Biochemist: What surface does this antibody Fv cover on our target, the DUF7344 domain-containing protein from Halalkalicoccus?

The target is: MTNTIKDTELDNVLRVLTSHYRRWILHLLIEQKATTIDELVIELCTLGEGVDEDITEGGISTRLHHVDLPKLVDIGVINYDSEREKIVLIEYHEELQDLLATTKKWEDPVVQSQLP

The starting design is: VH: QVQLQQSDAELVKPGASVKISCKASGYTYTFNSFHWAKQKPEQGLEWIGYILLRNGKSKYNEKFKGKATLTADKSSSTAYMQLNSLTSEDSAVYFCKRESEDHWGQGTTLTVSS VL: DIQMTQSPASLSVSVGETVTITCRASENINNKLAWYQQKQGKSPQLLVYAASNLADGVPSRFSGSGSGTQYSLKINSLQSEDFGSYYCQHRSSTPRTFGGGTRLEIK

The predicted pose of the binder on its target:
């Protein structure tokens, strides 16, 4: 029972990294420490323009509100003030940063050149 | 306390170019889009575009492509808007602003007169 | 581009009256709507964001409502300091189109 908690945390970290949007969010937040949802929508749309021709600000905003930010909150890497729509990186995760550095090499070359 | 300081009013002749600046101070976050808007006397507001300070990426209202060119200098936290081939229709007050923090610059009045 | 149709274009009312200003978007903007007040010779100031959230320091006599394509700004018990121009703006996509504005004059 208690050992399952550690396995669940690893699975949740890996699950977070299965989405390129969540990887991009994490790269931006490690650089910037804090942002707002509106600024993050703009950033993600500009990162995705060379990769996803169907990307829209509305689609990104919906995804952030319902999927990506809740998942990042659930694993404890961000705080999210829903009234101000403000996002703050709150926790150092050495293993997460190592995984992000490794997976960055596999990002689309256009995106890779624009990531911090 | 976040401040956006714009450059001084400009009086220019038709056909000239002008470069308006918007310097940000007091920011503790790296979120960095600068938006620009135009307002002619006794008229409404028009959105021109934004630029990202971090990487220089920009988006324009199609109406202003070719008229406006947005640039940024990350080291000085300053956004710039160059307006080209000026005519009397370009006479207006130009604002910079940050969308998510609702900070507006004081405006820069441009007068294009022969 | 999303078109924003704002009405009325101008309005004269007395102190103490109630005013409603409307904005219609040409397509759904998912409550990504802001309202601004602009005094003569000044920069615009945010009143409402996300359709219904009052910005800090804005008196409670202001309220925003609406969804989808239809949005309203309501001002109850107008005060003399409320005169000026009012604009809506969507933040749903690029370009961030403004409404045409409403000039509020107080008799």

Structural biologist: It covers a largely helical face and the neighbouring strands and loops, rich in acidic side chains. Every structure and binding outcome here is a computer prediction, with nothing measured. Antibody residues carry HC or LC for heavy or light chain, and unlabelled residues are the target's. Numbering is sequential along each chain.

Biochemist: The start is our working design, then. What do LC p.Tyr49Met in the framework and LC p.Arg96Gly in CDR-L3 do?

Structural biologist: Predicted binding is weaker, so neither is kept. LC Met49 rests against Arg84 but lacks the tyrosine's hydrogen bond to the Glu83 backbone, and LC Gly96 gives up a salt bridge with Glu57. Either loss could matter.

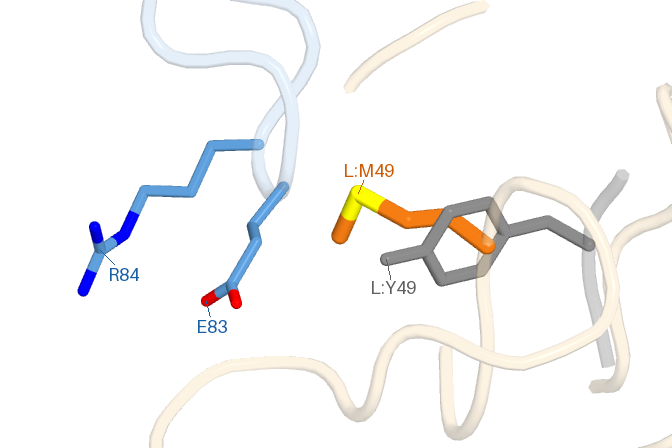
LC p.Tyr49Met beside Glu83 and Arg84, with the old side chain gray, the new one orange and target residues blue. The close-ups each come from a single predicted structure, whose polar contacts are dashed; the text goes by what most predictions agree on, which may be fewer bonds.

Biochemist: What about LC p.Arg91Tyr in CDR-L3?

Structural biologist: This mutant comes out ahead in the prediction and becomes the working design. The arginine only grazes Asp38 and Glu57, whereas the tyrosine lies against Asp38, which also gains a hydrogen bond from HC Ser100. A ring that fits seems more useful here than a poorly placed positive charge.

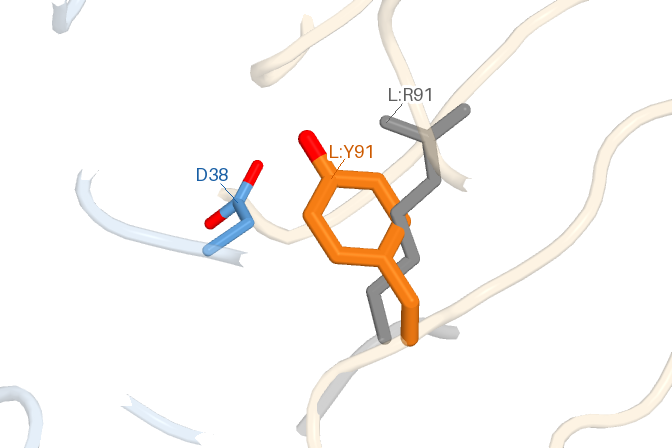
LC p.Arg91Tyr beside Asp38.

Biochemist: And LC p.Asn31Thr in CDR-L1 with LC p.Ser92Gly in CDR-L3?

Structural biologist: The pair is predicted to be neutral and is not carried forward. Neither residue at LC 31 makes a lasting contact, and glycine at LC 92 skims Glu57 and Gly58 just as serine does.

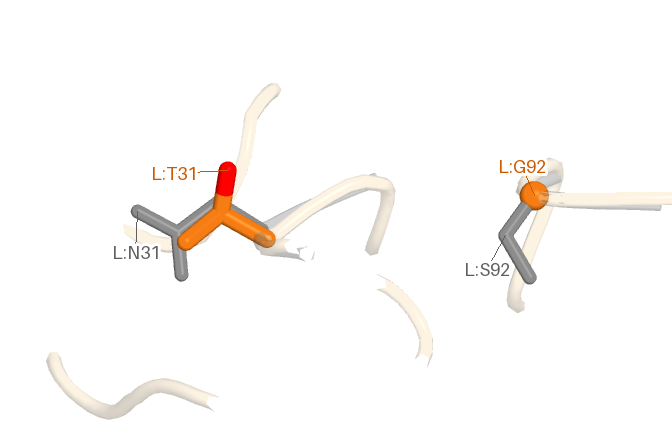
LC p.Ser92Gly and LC p.Asn31Thr, with no target residue close enough to draw.

Biochemist: How do HC p.Leu52Asn and HC p.Asn55Phe fare in CDR-H2?

Structural biologist: They are predicted to stabilize the complex, and both join the working design. HC Leu52 sits against Ile42, Glu43 and Thr46, while asparagine instead hydrogen-bonds to Glu39 and Glu43. HC Asn55 hardly reaches Thr46 and Gln114, but phenylalanine covers both, along with Glu43 and Leu47. The amide plausibly suits the carboxylates and the ring the less polar patch beside them, though their contributions cannot be separated.

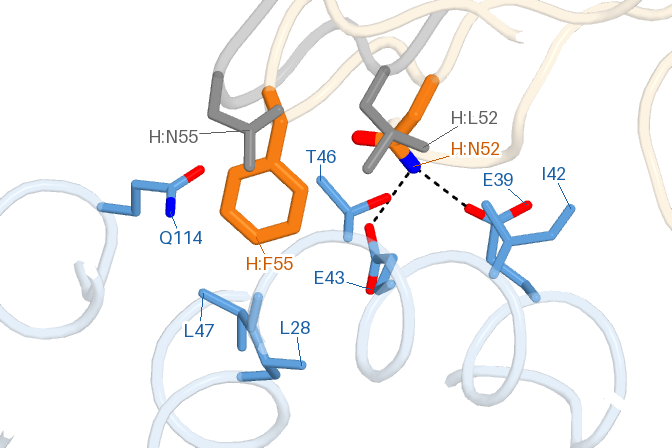
HC p.Asn55Phe and HC p.Leu52Asn among Glu39, Ile42, Glu43, Thr46, Leu47 and Gln114.

Biochemist: What happens with LC p.Lys32His in CDR-L1 and LC p.Tyr49Leu?

Structural biologist: That mutant is predicted to be deleterious and is dropped. LC Lys32 forms salt bridges with Asp38 and Glu85 and a hydrogen bond to His65. Histidine, shorter and mostly uncharged, bonds only to Ser61. LC Leu49 still meets Arg84 but has no hydroxyl to offer the Glu83 backbone.

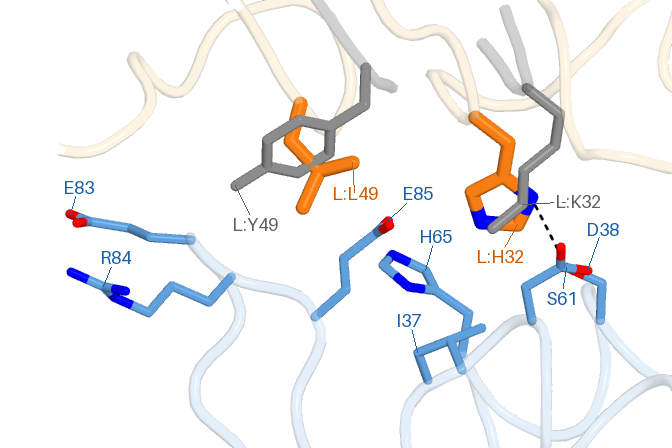
LC p.Lys32His and LC p.Tyr49Leu with Asp38, Ser61, His65, Glu83, Arg84 and Glu85.

Biochemist: And HC p.Arg54Lys in CDR-H2 with HC p.Ser100Ile in CDR-H3?

Structural biologist: Predicted binding is much weaker, so the working design stands. HC Arg54 forms salt bridges with both Glu31 and Glu43. Lysine keeps the Glu31 bridge and adds a hydrogen bond to Gln32, but loses Glu43. HC Ser100 nestles against Thr36 and hydrogen-bonds to it, whereas isoleucine finds no stable partner.

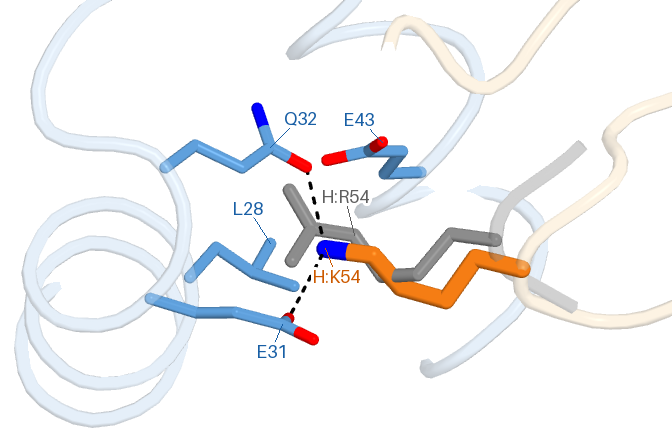
HC p.Arg54Lys with Leu28, Glu31, Gln32 and Glu43.

Biochemist: What about LC p.Ala50Arg in CDR-L2 with LC p.Tyr91Lys?

Structural biologist: The mutant comes out behind in the prediction and is set aside. Where alanine just brushes Glu85, LC Arg50 makes a salt bridge, and it also bonds to the backbones of Ser82 and Glu83. However, LC Lys32 loses its own Glu85 bridge, and LC Lys91 scarcely reaches Asp38, where the ring lay. The arginine may simply take over an existing partner while useful packing is lost.

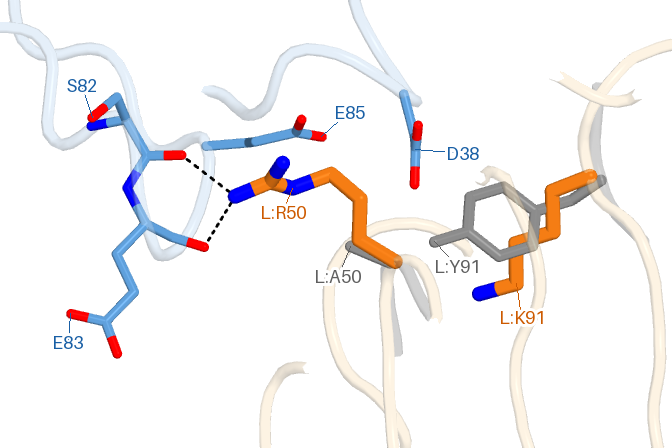
LC p.Ala50Arg and LC p.Tyr91Lys near Asp38, Ser82, Glu83 and Glu85.

Biochemist: How about HC p.Phe31Arg in CDR-H1 with HC p.Arg54Lys?

Structural biologist: They are predicted to destabilize the complex greatly, and neither is kept. HC Phe31 leans on Glu31 and Gln32, and its backbone bonds to Gln32. Arginine there holds nothing consistently, despite the nearby acids. HC Lys54 again loses the Glu43 bridge.

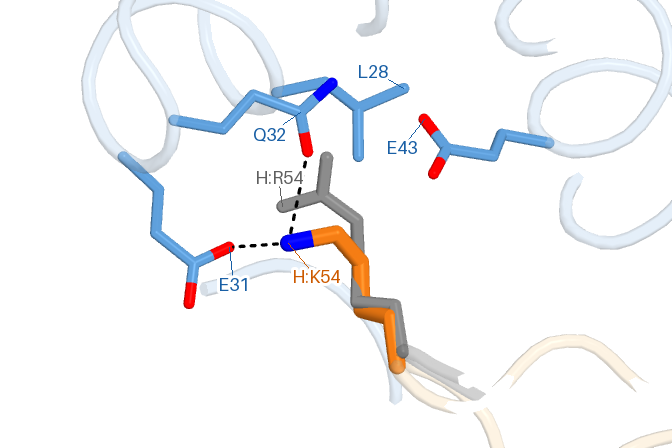
HC p.Arg54Lys beside Leu28, Glu31, Gln32 and Glu43.

Biochemist: What do HC p.Asn52Gly and HC p.Ser100Phe do?

Structural biologist: This mutant falls far behind in the prediction and is dropped. Glycine removes the amide that bonds to Glu39 and Glu43, and may also loosen the loop. HC Phe100 contacts Thr35, Thr36 and Lys86 but cannot make serine's hydrogen bond to Thr36. The added bulk apparently fails to make up for the lost polar contacts.

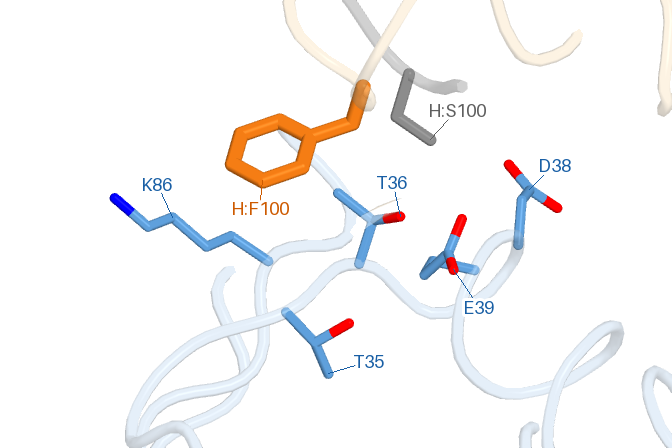
HC p.Ser100Phe among Thr35, Thr36, Asp38, Glu39 and Lys86.

Biochemist: And HC p.Phe31Leu with LC p.Ser92Trp?

Structural biologist: Predicted binding is stronger, so both enter the working design. HC Leu31 trades the phenylalanine's contacts at Glu31 and Gln32 for a place against Glu39, while HC Asn32 gains a hydrogen bond to Gln32. LC Trp92 settles onto Gly58, which serine only skims. Glycine leaves the backbone exposed, which may suit a flat ring, but either edit could supply the gain.

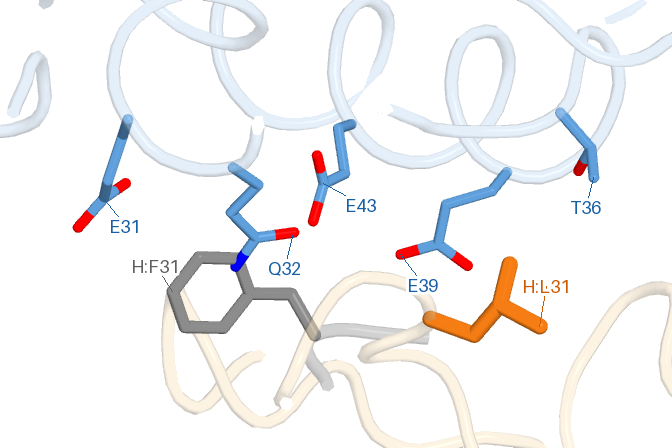
HC p.Phe31Leu with Glu31, Gln32, Thr36, Glu39 and Glu43.

Biochemist: What about LC p.Arg96Phe by itself?

Structural biologist: It is predicted to be strongly deleterious, so the arginine stays. Its salt bridge with Glu57 gives way to a glancing contact, and HC Lys59 switches from Glu49 to Glu57. The earlier mutant with LC Gly96 shows the same switch, suggesting that this borrowed lysine cannot replace the arginine.

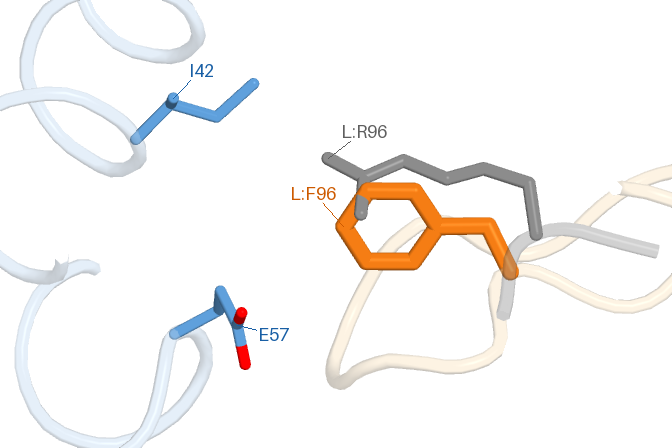
LC p.Arg96Phe near Ile42 and Glu57.

Biochemist: How do LC p.Tyr91Lys and LC p.Trp92Ser fare?

Structural biologist: Predicted binding is far weaker, and the working design keeps both rings. Their packing against Asp38 and Gly58 dwindles to marginal contact, and LC Lys32 loses its bond to His65. Like the original arginine, lysine at LC 91 makes little of the nearby Asp38.

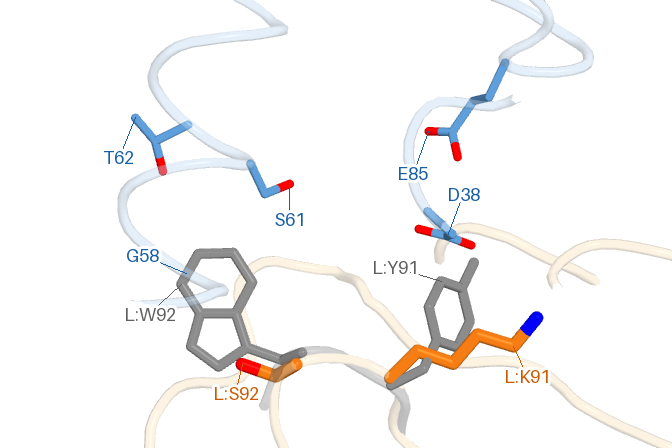
LC p.Trp92Ser and LC p.Tyr91Lys with Asp38, Gly58, Ser61, Thr62 and Glu85.

Biochemist: And HC p.Phe55Leu together with LC p.Thr94Arg in CDR-L3?

Structural biologist: The pair is predicted to destabilize the complex and is not kept. HC Leu55 retains Thr46 and Gln114 but loses Glu43 and Leu47, and HC Asn52 no longer bonds to Glu39. LC Arg94 replaces threonine's hydrogen bonds to Glu57 with a salt bridge, an exchange whose own effect is unclear.

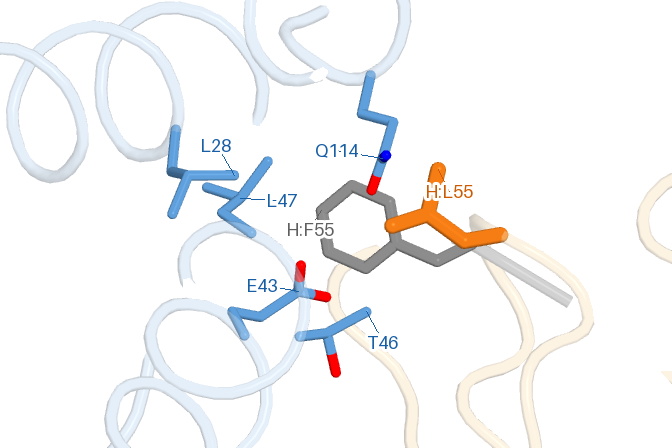
HC p.Phe55Leu among Leu28, Glu43, Thr46, Leu47 and Gln114.

Biochemist: What happens with HC p.Leu31Phe and HC p.Arg54Lys?

Structural biologist: The mutant comes out behind in the prediction, leaving the working design unchanged. The restored HC Phe31 lacks leucine's contact with Glu39 and now has no persistent partner. HC Lys54 touches Glu43 but forms a salt bridge only with Glu31. Arginine's broad guanidinium probably spans both acids better, although this edit never appears alone.

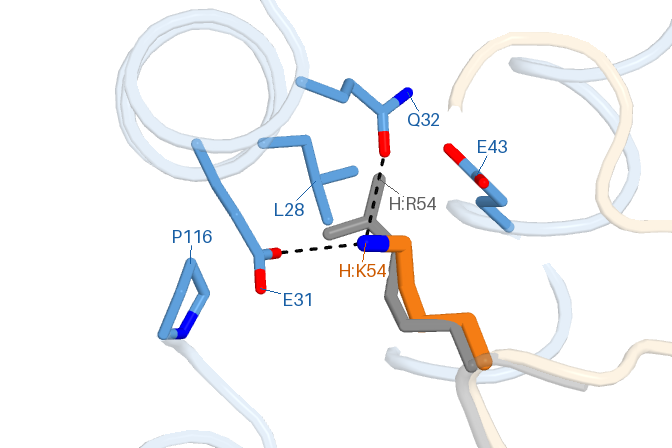
HC p.Arg54Lys near Leu28, Glu31, Gln32, Glu43 and Pro116.

Biochemist: What about HC p.Glu99Tyr in CDR-H3?

Structural biologist: It is predicted to be deleterious, so the glutamate remains. HC Glu99 lies close to the like-charged Asp38, yet fits against Asp38, Glu39 and Ile42. Tyrosine removes the repulsion but keeps none of that packing, and HC Ser100 loses its bond to Thr36. Fit seems to outweigh the charge penalty here.

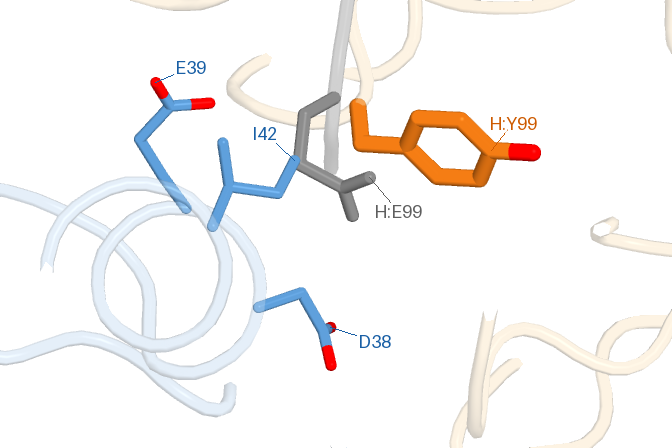
HC p.Glu99Tyr beside Asp38, Glu39 and Ile42.

Biochemist: And HC p.Tyr50Asn with HC p.Phe55Val, both in CDR-H2?

Structural biologist: Predicted binding is weaker, and neither is adopted. HC Tyr50 rests on Ile42, which asparagine hardly reaches. HC Val55 keeps only Gln114 from the patch that phenylalanine covers, and HC Asn52 again loses its Glu39 bond. Both smaller side chains probably leave nonpolar surface uncovered.

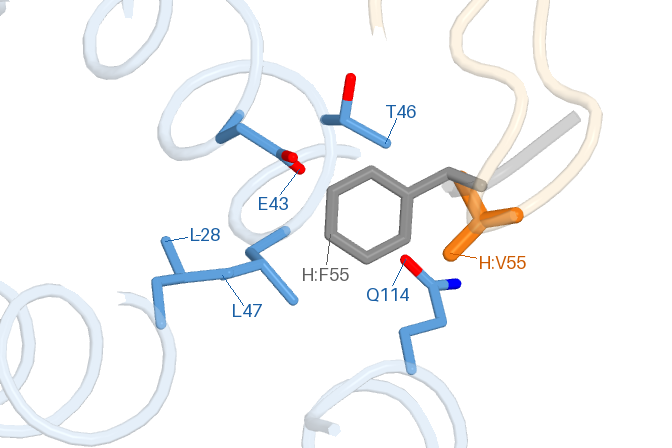
HC p.Phe55Val with Leu28, Glu43, Thr46, Leu47 and Gln114.

Biochemist: Which design is best overall?

Structural biologist: The one carrying HC p.Phe31Leu, HC p.Leu52Asn, HC p.Asn55Phe, LC p.Arg91Tyr and LC p.Ser92Trp. Its predicted binding is far stronger than the start's, and its interface is modelled with confidence.

Its sequence is: VH: QVQLQQSDAELVKPGASVKISCKASGYTYTLNSFHWAKQKPEQGLEWIGYINLRFGKSKYNEKFKGKATLTADKSSSTAYMQLNSLTSEDSAVYFCKRESEDHWGQGTTLTVSS VL: DIQMTQSPASLSVSVGETVTITCRASENINNKLAWYQQKQGKSPQLLVYAASNLADGVPSRFSGSGSGTQYSLKINSLQSEDFGSYYCQHYWSTPRTFGGGTRLEIK

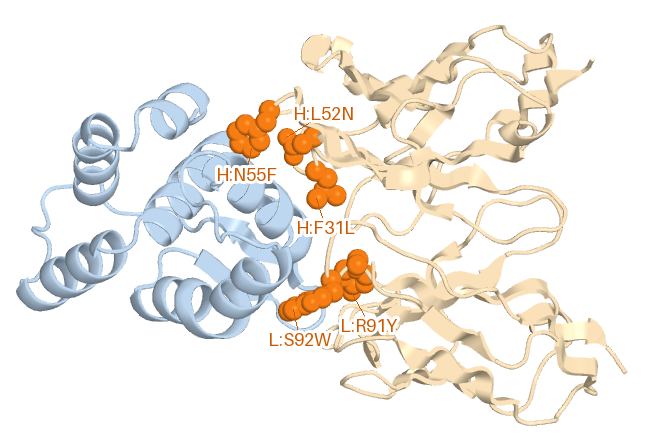
The whole final complex, with the target pale blue, the binder pale orange and side chains that differ from the start as orange spheres.

Biochemist: So what does this target want from a binder?

Structural biologist: The predictions favor positive charges that reach particular acids: LC Arg96 for Glu57, HC Arg54 for Glu31 and Glu43, and LC Lys32 for Asp38 and Glu85. They favor small hydrogen-bonding side chains at HC Asn52, facing Glu39 and Glu43, and HC Ser100, facing Thr36. Aromatic rings supply packing, with LC Tyr91 on Asp38, LC Trp92 on Gly58, HC Tyr50 on Ile42 and HC Phe55 over Thr46 and Leu47. HC Leu31 adds contact with Glu39, and LC Tyr49 bonds to the Glu83 backbone.

The evidence is clearest for LC Tyr91, LC Arg96 and HC Glu99, since the rest comes from paired edits. The predictions argue against shrinking the contacting rings, breaking established salt bridges, putting bulky residues at HC 99 or HC 100, and adding positive charge merely because the target is acidic.